# A nanobody against a sigma-70 region 4 protein

The surface this nanobody covered had two parts: a helical face with hydrophobic side chains among charged ones, and a loop near the N-terminus rich in lysine and glutamate. Both belonged to an RNA polymerase sigma-70 region 4 domain-containing protein from unclassified Lachnospiraceae.

Target sequence: MRKKKEKEVEGFVKWELELFRNECNFTPDESMFFDLRNEGDGMSFEEIAGKMGYCMTKINKLSESVTEKIIKVLPLKEAFFKKYRDKYGE

Starting nanobody: EVQLVESGGGLVQPGGSLRLSCTTSTSISSFNIMGWYRQAPGKQRELVASILSDGSTLYADSMKGRFTISRDNARNTVFLEMNNLTTEDTAVYYCNAMVLIDVIPYIQYWGQGTQVTVSS

This is the structural model for those sequences.
């Protein structure tokens, strides 16, 4: 039987969010955008735009900047298990 | 549907070299991250190397410059050049691709893996 291609849709868990907050060097706007997007039920870009008082063009640029910073850290997350995952007892 | 197909694995003597290839069914520019992971018997899967959408590269510390990741966008292929291999490099090597969808969620795709065996 052929093995089907596996696609994994993933959200970030608490220790991963802490990893990104500490290692991605977010600006204050990026940090607020990241928090609003990833914590609780997560806000849509339109809701974030309203909350932060920015237009959608600015929110899309924040998303792109945050994404560029996350991708430099995400592949290395296992190297941070002791600092973030194990430290918080997860 | 996205598919990742590895090739280039096999048996090699210590000190030898191999080049792994991972060909994607879609443009590799559509991924934020592509890379290679490996899993040896009885061990957890670990990062080997990644190449990011901006062309920059990341390596696990233990690779010590013996491995080089590169890409050919025209051929939708990512390569892992492995040099000075030791028995400790014996593992199944997996191609991986990731895309972030509006920061969250993100999607991961895995290949089926290619065996690399370093043995005299």
């Amino acid at each position: 039987m052929r093995k089907k291609k596996e696609k994994e849709v993933e959200g970030f868990v608490k220790w991963e969010l802490e990893l990104f907050r500490n290692e991605c060097n977010f600006t204050p706007d990026e940090s607020m955008f990241f928090d609003l997007r990833n914590e609780g039920d997560g806000m849509s870009f339109e809701e974030i735009a309203g909350k932060m008082g920015y237009c959608m063009t600015k929110i899309n640029k924040l998303s792109e900047s945050v994404t560029e910073k996350i991708i430099k850290v995400l592949p290395l997350k296992e190297a941070f298990f002791k600092k973030y995952r194990d430290k918080y007892g997860e | 549907e996205v598919q990742l197909v590895e090739s280039g694995g096999g048996l090699v003597q210590p000190g030898g070299s191999l080049r792994l290839s991972c060909t994607t069914s879609t443009s590799i520019s559509s991924f934020n991250i592509m890379g290679w992971y490996r899993q040896a018997p009885g061990k957890q899967r670990e990062l080997v190397a990644s190449i990011l959408s901006d062309g920059s590269t990341l390596y696990a510390d233990s690779m010590k410059g013996r491995f080089t990741i590169s890409r050919d966008n025209a051929r939708n292929t990512v390569f892992l050049e492995m040099n000075n291999l030791t028995t400790e490099d014996t593992a199944v090597y997996y191609c991986n691709a990731m895309v972030l969808i509006d920061v969250i969620p993100y999607i991961q795709y895995w290949g089926q893996g290619t065996q690399v065996t370093v043995s005299s």

Every structure here was predicted, and every binding outcome was computed from those structures rather than measured. Numbering runs sequentially along each chain, without an antibody scheme.

At the start, CDR1, CDR2 and a framework leucine gathered around target I71 to L76, while CDR3 stretched across the helices and ran alongside the target's loop. Each step made substitutions in the current lead, the best binder so far, and was compared with it.

## CDR2 and its neighbors

Per the model, L58→I/P105→S probably boosted affinity. Binder I58 kept leucine's contacts with target K72, P75 and L76, while S105 gave up proline's contact with target V9. Next door, binder I104 gained a backbone hydrogen bond with target F12. Removing proline may have freed the loop, though neither substitution was tested alone. Both were carried forward.

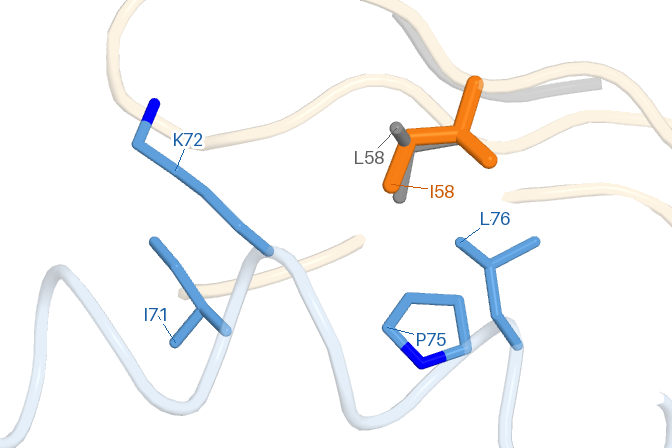
L58→I beside target I71, K72, P75 and L76, with the old side chain gray, the new one orange and target residues blue. Each close-up shows one of several predicted models, with close polar atoms joined by dashes; some don't hold up in repeat predictions, and the text doesn't count them.

The bottom line on D54→G was predicted binding about unchanged. Glycine gave up the salt bridge to target K72, which suggested that this charge pair contributed little. The current lead stayed as it was.

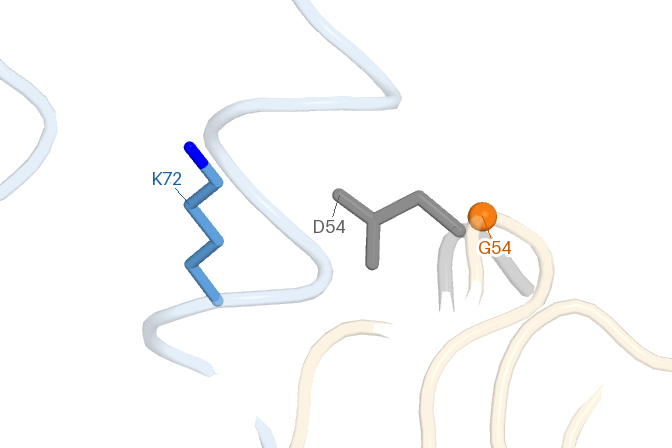
D54→G beside target K72.

Here's what I33→L/L52→Y did: it lowered predicted affinity. Binder L33 no longer reached target L74. Y52 kept leucine's partners, target I71 and K72, but binder I58 lost K72. Either new shape might have disturbed the fit against this helix.

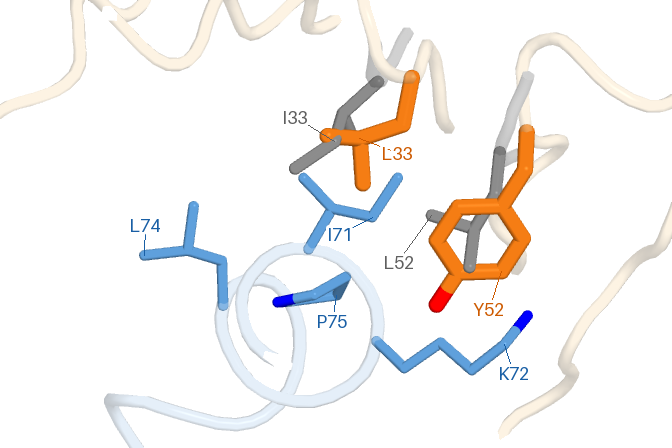
I33→L/L52→Y with target I71, K72, L74 and P75.

Taken on its own, I104→V appeared binding-neutral in the model and was not kept. Valine preserved both the backbone bond to target F12 and the contact with target R37, so isoleucine's extra carbon seemed dispensable.

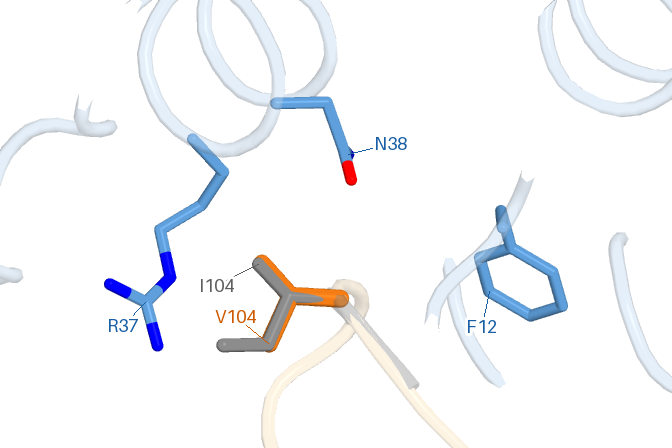
I104→V with target F12, R37 and N38.

With L52→E/Q108→H in place, binding was expected to fall below the current lead. Binder E52 formed a salt bridge with target K72, but binder D54 lost its own. H108 kept the backbone bond to target E8 and lost glutamine's hydrogen bond to target E10. That loss, or a charge beside hydrophobic target I71, could have been the cost.

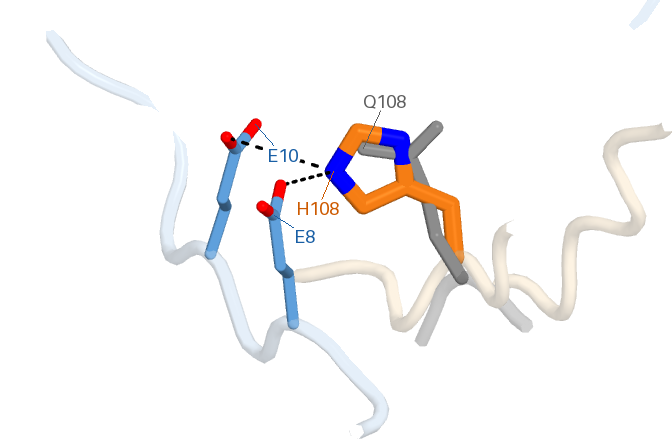
Q108→H with target E8 and E10.

## CDR3 between the target's helices and loop

The model indicated that N32→V/Y106→F probably lowered affinity sharply. Binder V32 still touched target I71. Binder Y106 had hydrogen-bonded to target E10 and K77 and rested against E10, F12 and L74; phenylalanine kept only F12, losing even the backbone bond to E10. The missing hydroxyl was the likelier cause, although the pair left that unproven.

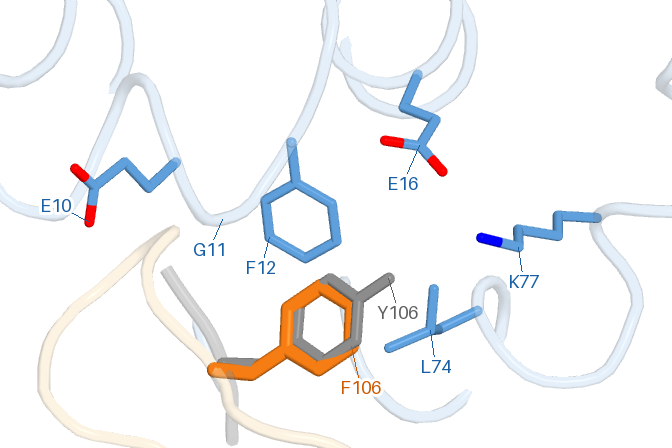
Y106→F among target E10, G11, F12, E16, L74 and K77.

For M98→G, the computed verdict was essentially unaffected binding. Methionine's contact with target L74 disappeared, and several CDR3 contacts shifted. This side chain seemed to carry little of the interface, but the current lead retained it.

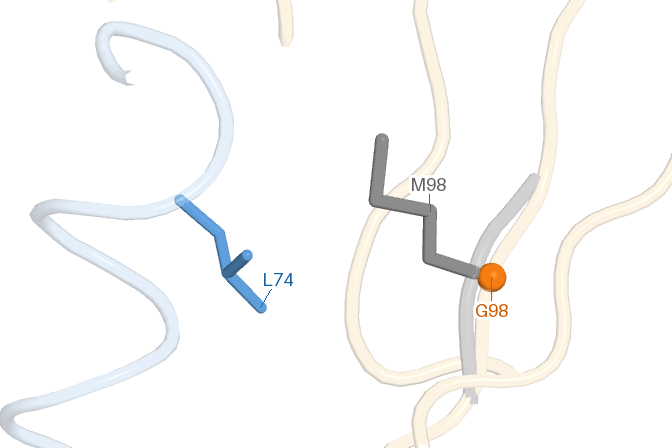
M98→G beside target L74.

What L100→Y/I107→K did was reduce predicted affinity. Binder Y100 added target F12 to its helical contacts, and K107 traded target K7 for a salt bridge with target E8. Meanwhile, binder Q108 lost its backbone bond to that glutamate, and binder N32 and D54 lost their contacts. The local gains may have come at the expense of the wider fit.

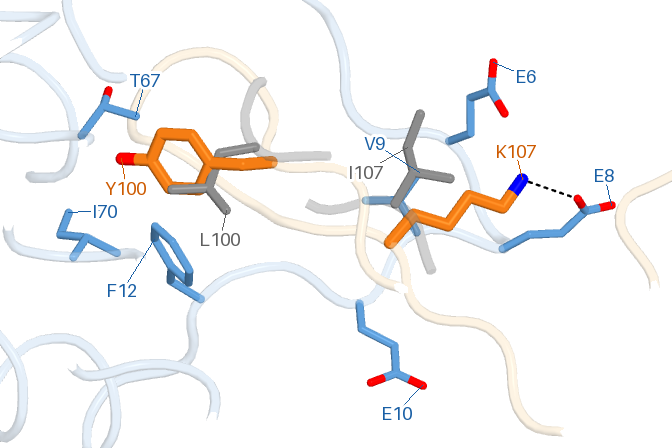
L100→Y/I107→K with target E6, E8, V9, E10, F12, T67 and I70.

By itself, S105→Y appeared to favor modelled binding. Serine had only grazed the target's loop, whereas tyrosine lay against target V9. That hydrophobic contact plausibly helped offset the loss of the backbone bond between binder I104 and target F12. This variant became the current lead.

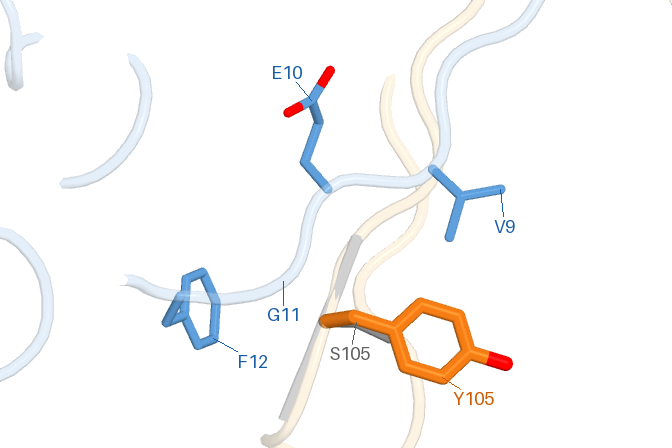
S105→Y along target V9, E10, G11 and F12.

Once L100→W/I104→A was introduced, binding was expected to drop steeply. Tryptophan reached further, adding target I71 and L74, but alanine lost isoleucine's packing against target R37. Binder D102 and V103 also lost their backbone hydrogen bonds to target R37 and N38. Extra bulk at one site, too little at the other, or both may have unseated the loop.

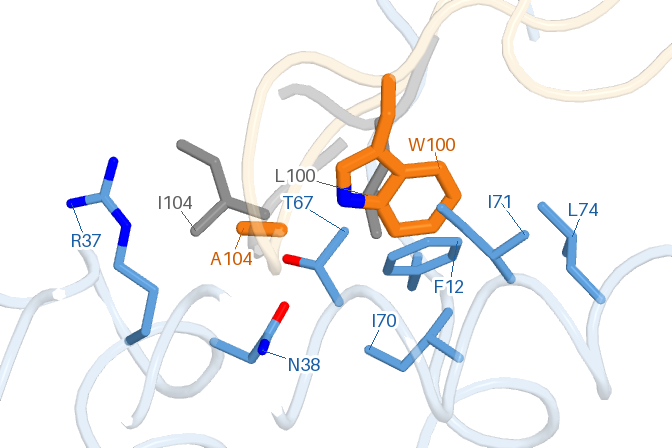
L100→W/I104→A with target F12, R37, N38, T67, I70, I71 and L74.

Per the model, V103→H/Y106→D probably weakened affinity greatly. Binder V103 had nestled among target F33, F34, S63 and V66, and Y106 had bridged the target's loop and helix. Neither replacement could be placed reliably, so any explanation rested on chemistry: histidine was larger and more polar than valine, and aspartate swapped a ring for a negative charge where tyrosine had met target E10.

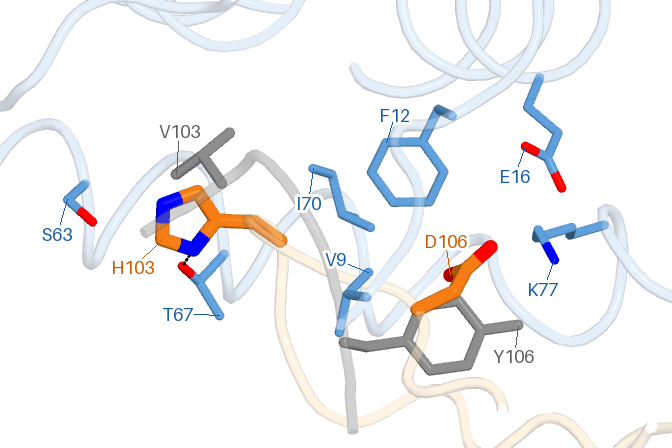
V103→H/Y106→D with target V9, F12, E16, S63, T67, I70 and K77.

The bottom line on I104→V/Y105→G was improved predicted binding. Glycine surrendered tyrosine's packing against target V9, but binder I101 picked up that residue. V104 kept target R37 and restored the backbone bond to target F12, and binder Y106 regained a hydrogen bond to target E10. Valine's earlier neutrality hinted that glycine's flexibility mattered, though that test had a different neighbor. Both substitutions entered the current lead.

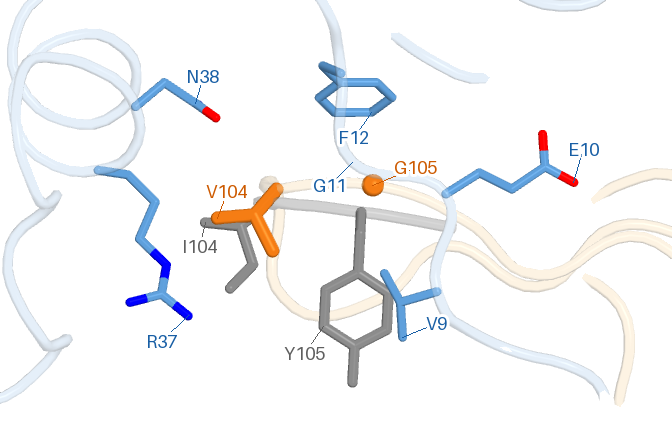
I104→V/Y105→G with target V9, E10, G11, F12, R37 and N38.

## The patch around target I71

Here's what I33→M did to this binder: it lowered computed affinity. Methionine touched the same target I71, L74 and P75, so the local contacts did not explain the result. Farther away, binder Y106 lost a hydrogen bond to target E10.

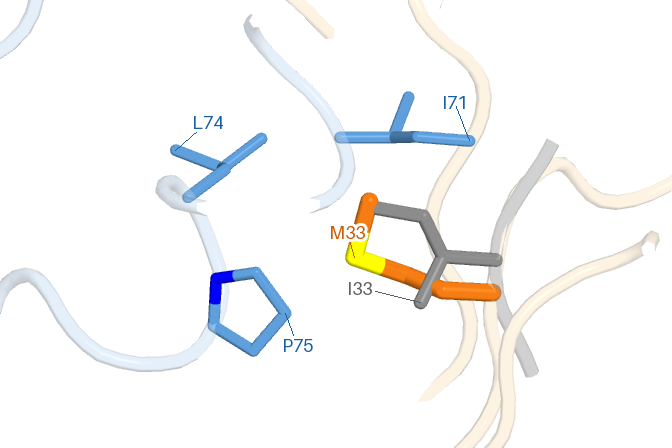
I33→M with target I71, L74 and P75.

Taken as a pair, L52→Y/S53→D appeared to strongly disfavor binding in the model. Tyrosine added target P75 and a hydrogen bond to the backbone of target K72, but binder I58 lost both residues. D53, like serine, hardly reached target I71. As in the earlier Y52 variant, the ring may have crowded binder I58, although tyrosine was never tested alone.

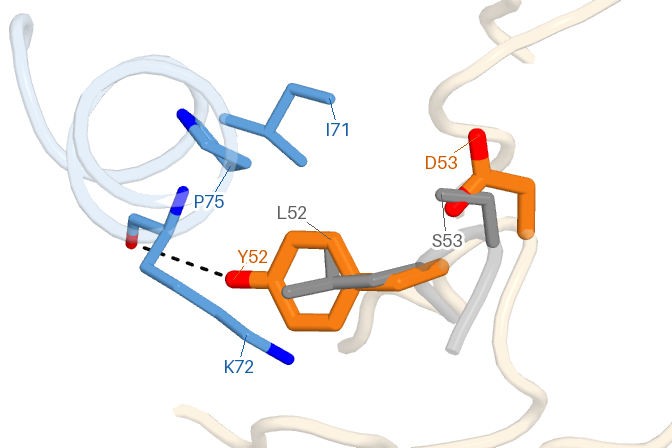
L52→Y/S53→D with target I71, K72 and P75.

## The CDR3 tip and the CDR2 flank

With G105→V, binding was expected to fall far below the current lead. Valine pressed against target E10 and G11, which glycine had only brushed. New backbone bonds formed farther along, but binder I101 lost target V9, L100 lost target I71, and D54 lost its salt bridge. Since tyrosine had been accommodated here, branching close to the backbone seemed a likelier problem than size.

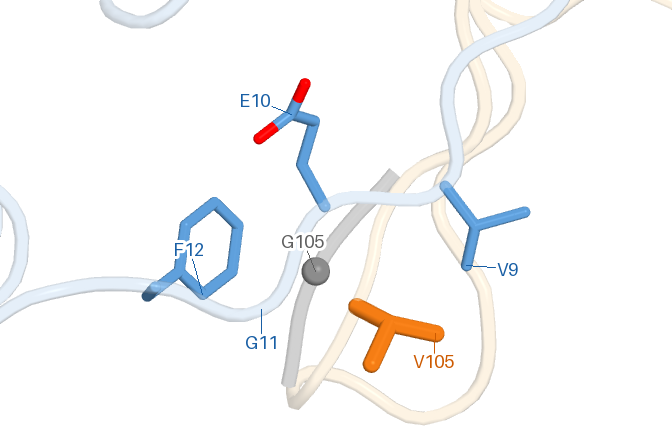
G105→V along target V9, E10, G11 and F12.

According to the model, I58→V/V104→D probably reduced affinity. The shorter binder V58 kept target L76 but lost K72 and P75. D104 made a salt bridge with target R37, yet binder D102 and V103 lost their backbone bonds to target R37 and N38. The new charge pair apparently could not cover the losses.

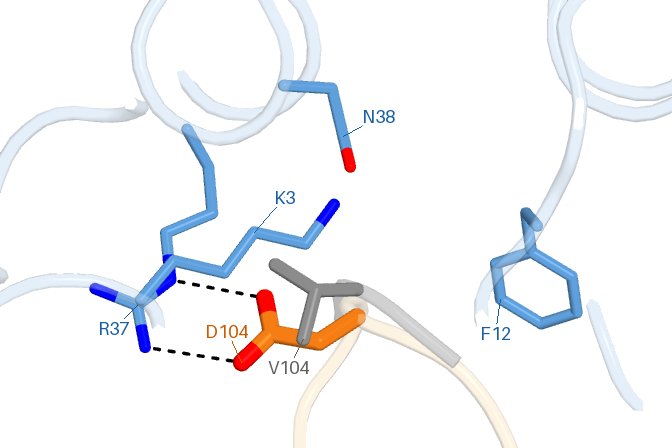
V104→D with target K3, F12, R37 and N38.

For I101→V/V104→G, the prediction came down to poorer binding. Binder V101 still met target V9, whereas G104 lost both the packing against target R37 and the backbone bond to target F12. This pointed tentatively to a need for a side chain at binder position 104.

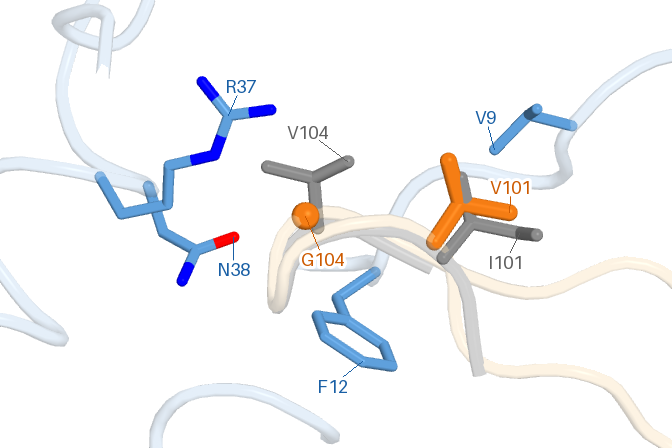
I101→V/V104→G with target V9, F12, R37 and N38.

What L52→K did was cut predicted affinity severely. Lysine kept target I71 but lost target K72, while binder D54 lost its salt bridge and I58 lost target P75. Repulsion between the two lysines was plausible, though the opposite charge had also appeared in a losing pair, so leucine's hydrophobic fit probably mattered too.

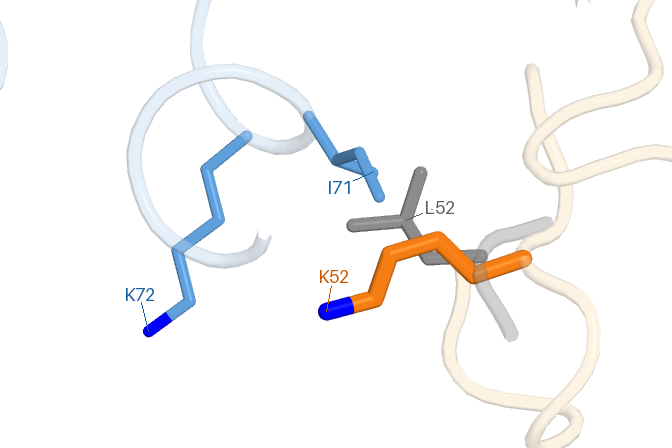
L52→K beside target I71 and K72.

Taken together, V104→L/G105→P appeared to disfavor modelled binding heavily. Leucine touched target R37 and N38 but lacked valine's backbone bond to target F12, and proline, like glycine, made little contact. Binder I101 lost target V9, and V103 lost its bond to target N38. A stiffer backbone, a differently branched side chain, or both may have reshaped the tip.

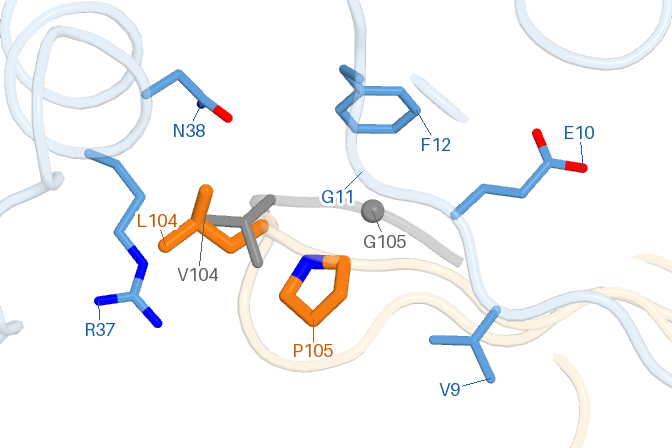
V104→L/G105→P with target V9, E10, G11, F12, R37 and N38.

## The whole interface

The best design came from the I104→V/Y105→G step and differed from the start by L58→I/I104→V/P105→G. It was predicted to bind far better than the starting nanobody, with a confidently modelled interface.

Final sequence: EVQLVESGGGLVQPGGSLRLSCTTSTSISSFNIMGWYRQAPGKQRELVASILSDGSTIYADSMKGRFTISRDNARNTVFLEMNNLTTEDTAVYYCNAMVLIDVVGYIQYWGQGTQVTVSS

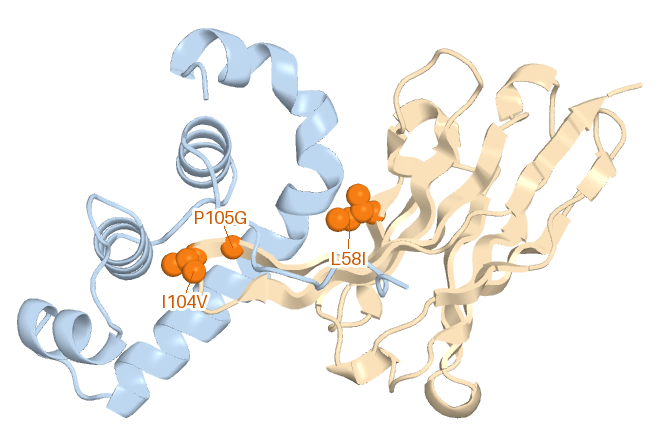
The final complex, with the target pale blue, the binder pale orange and the side chains that differ from the start as orange spheres.

Against target I71 to L76, the predictions favored branched hydrophobic side chains at binder I33, L52 and I58. Methionine at 33 and lysine at 52 each hurt alone, while binder D54 and M98 could each be trimmed at little cost.

In CDR3, they favored leucine at 100, a compact hydrophobic V103 against target F33 and F34, and Y106 linking target E10, F12 and K77, though these readings came from paired substitutions. Binder position 104 did best with valine or isoleucine against target R37. Position 105 held glycine in the best design, and tyrosine there outdid serine, but valine was strongly disfavored. Overall, the predictions favored preserving the loop's backbone hydrogen bonds to target E10, R37 and N38, and avoiding larger rings or new salt bridges that came at the expense of existing contacts.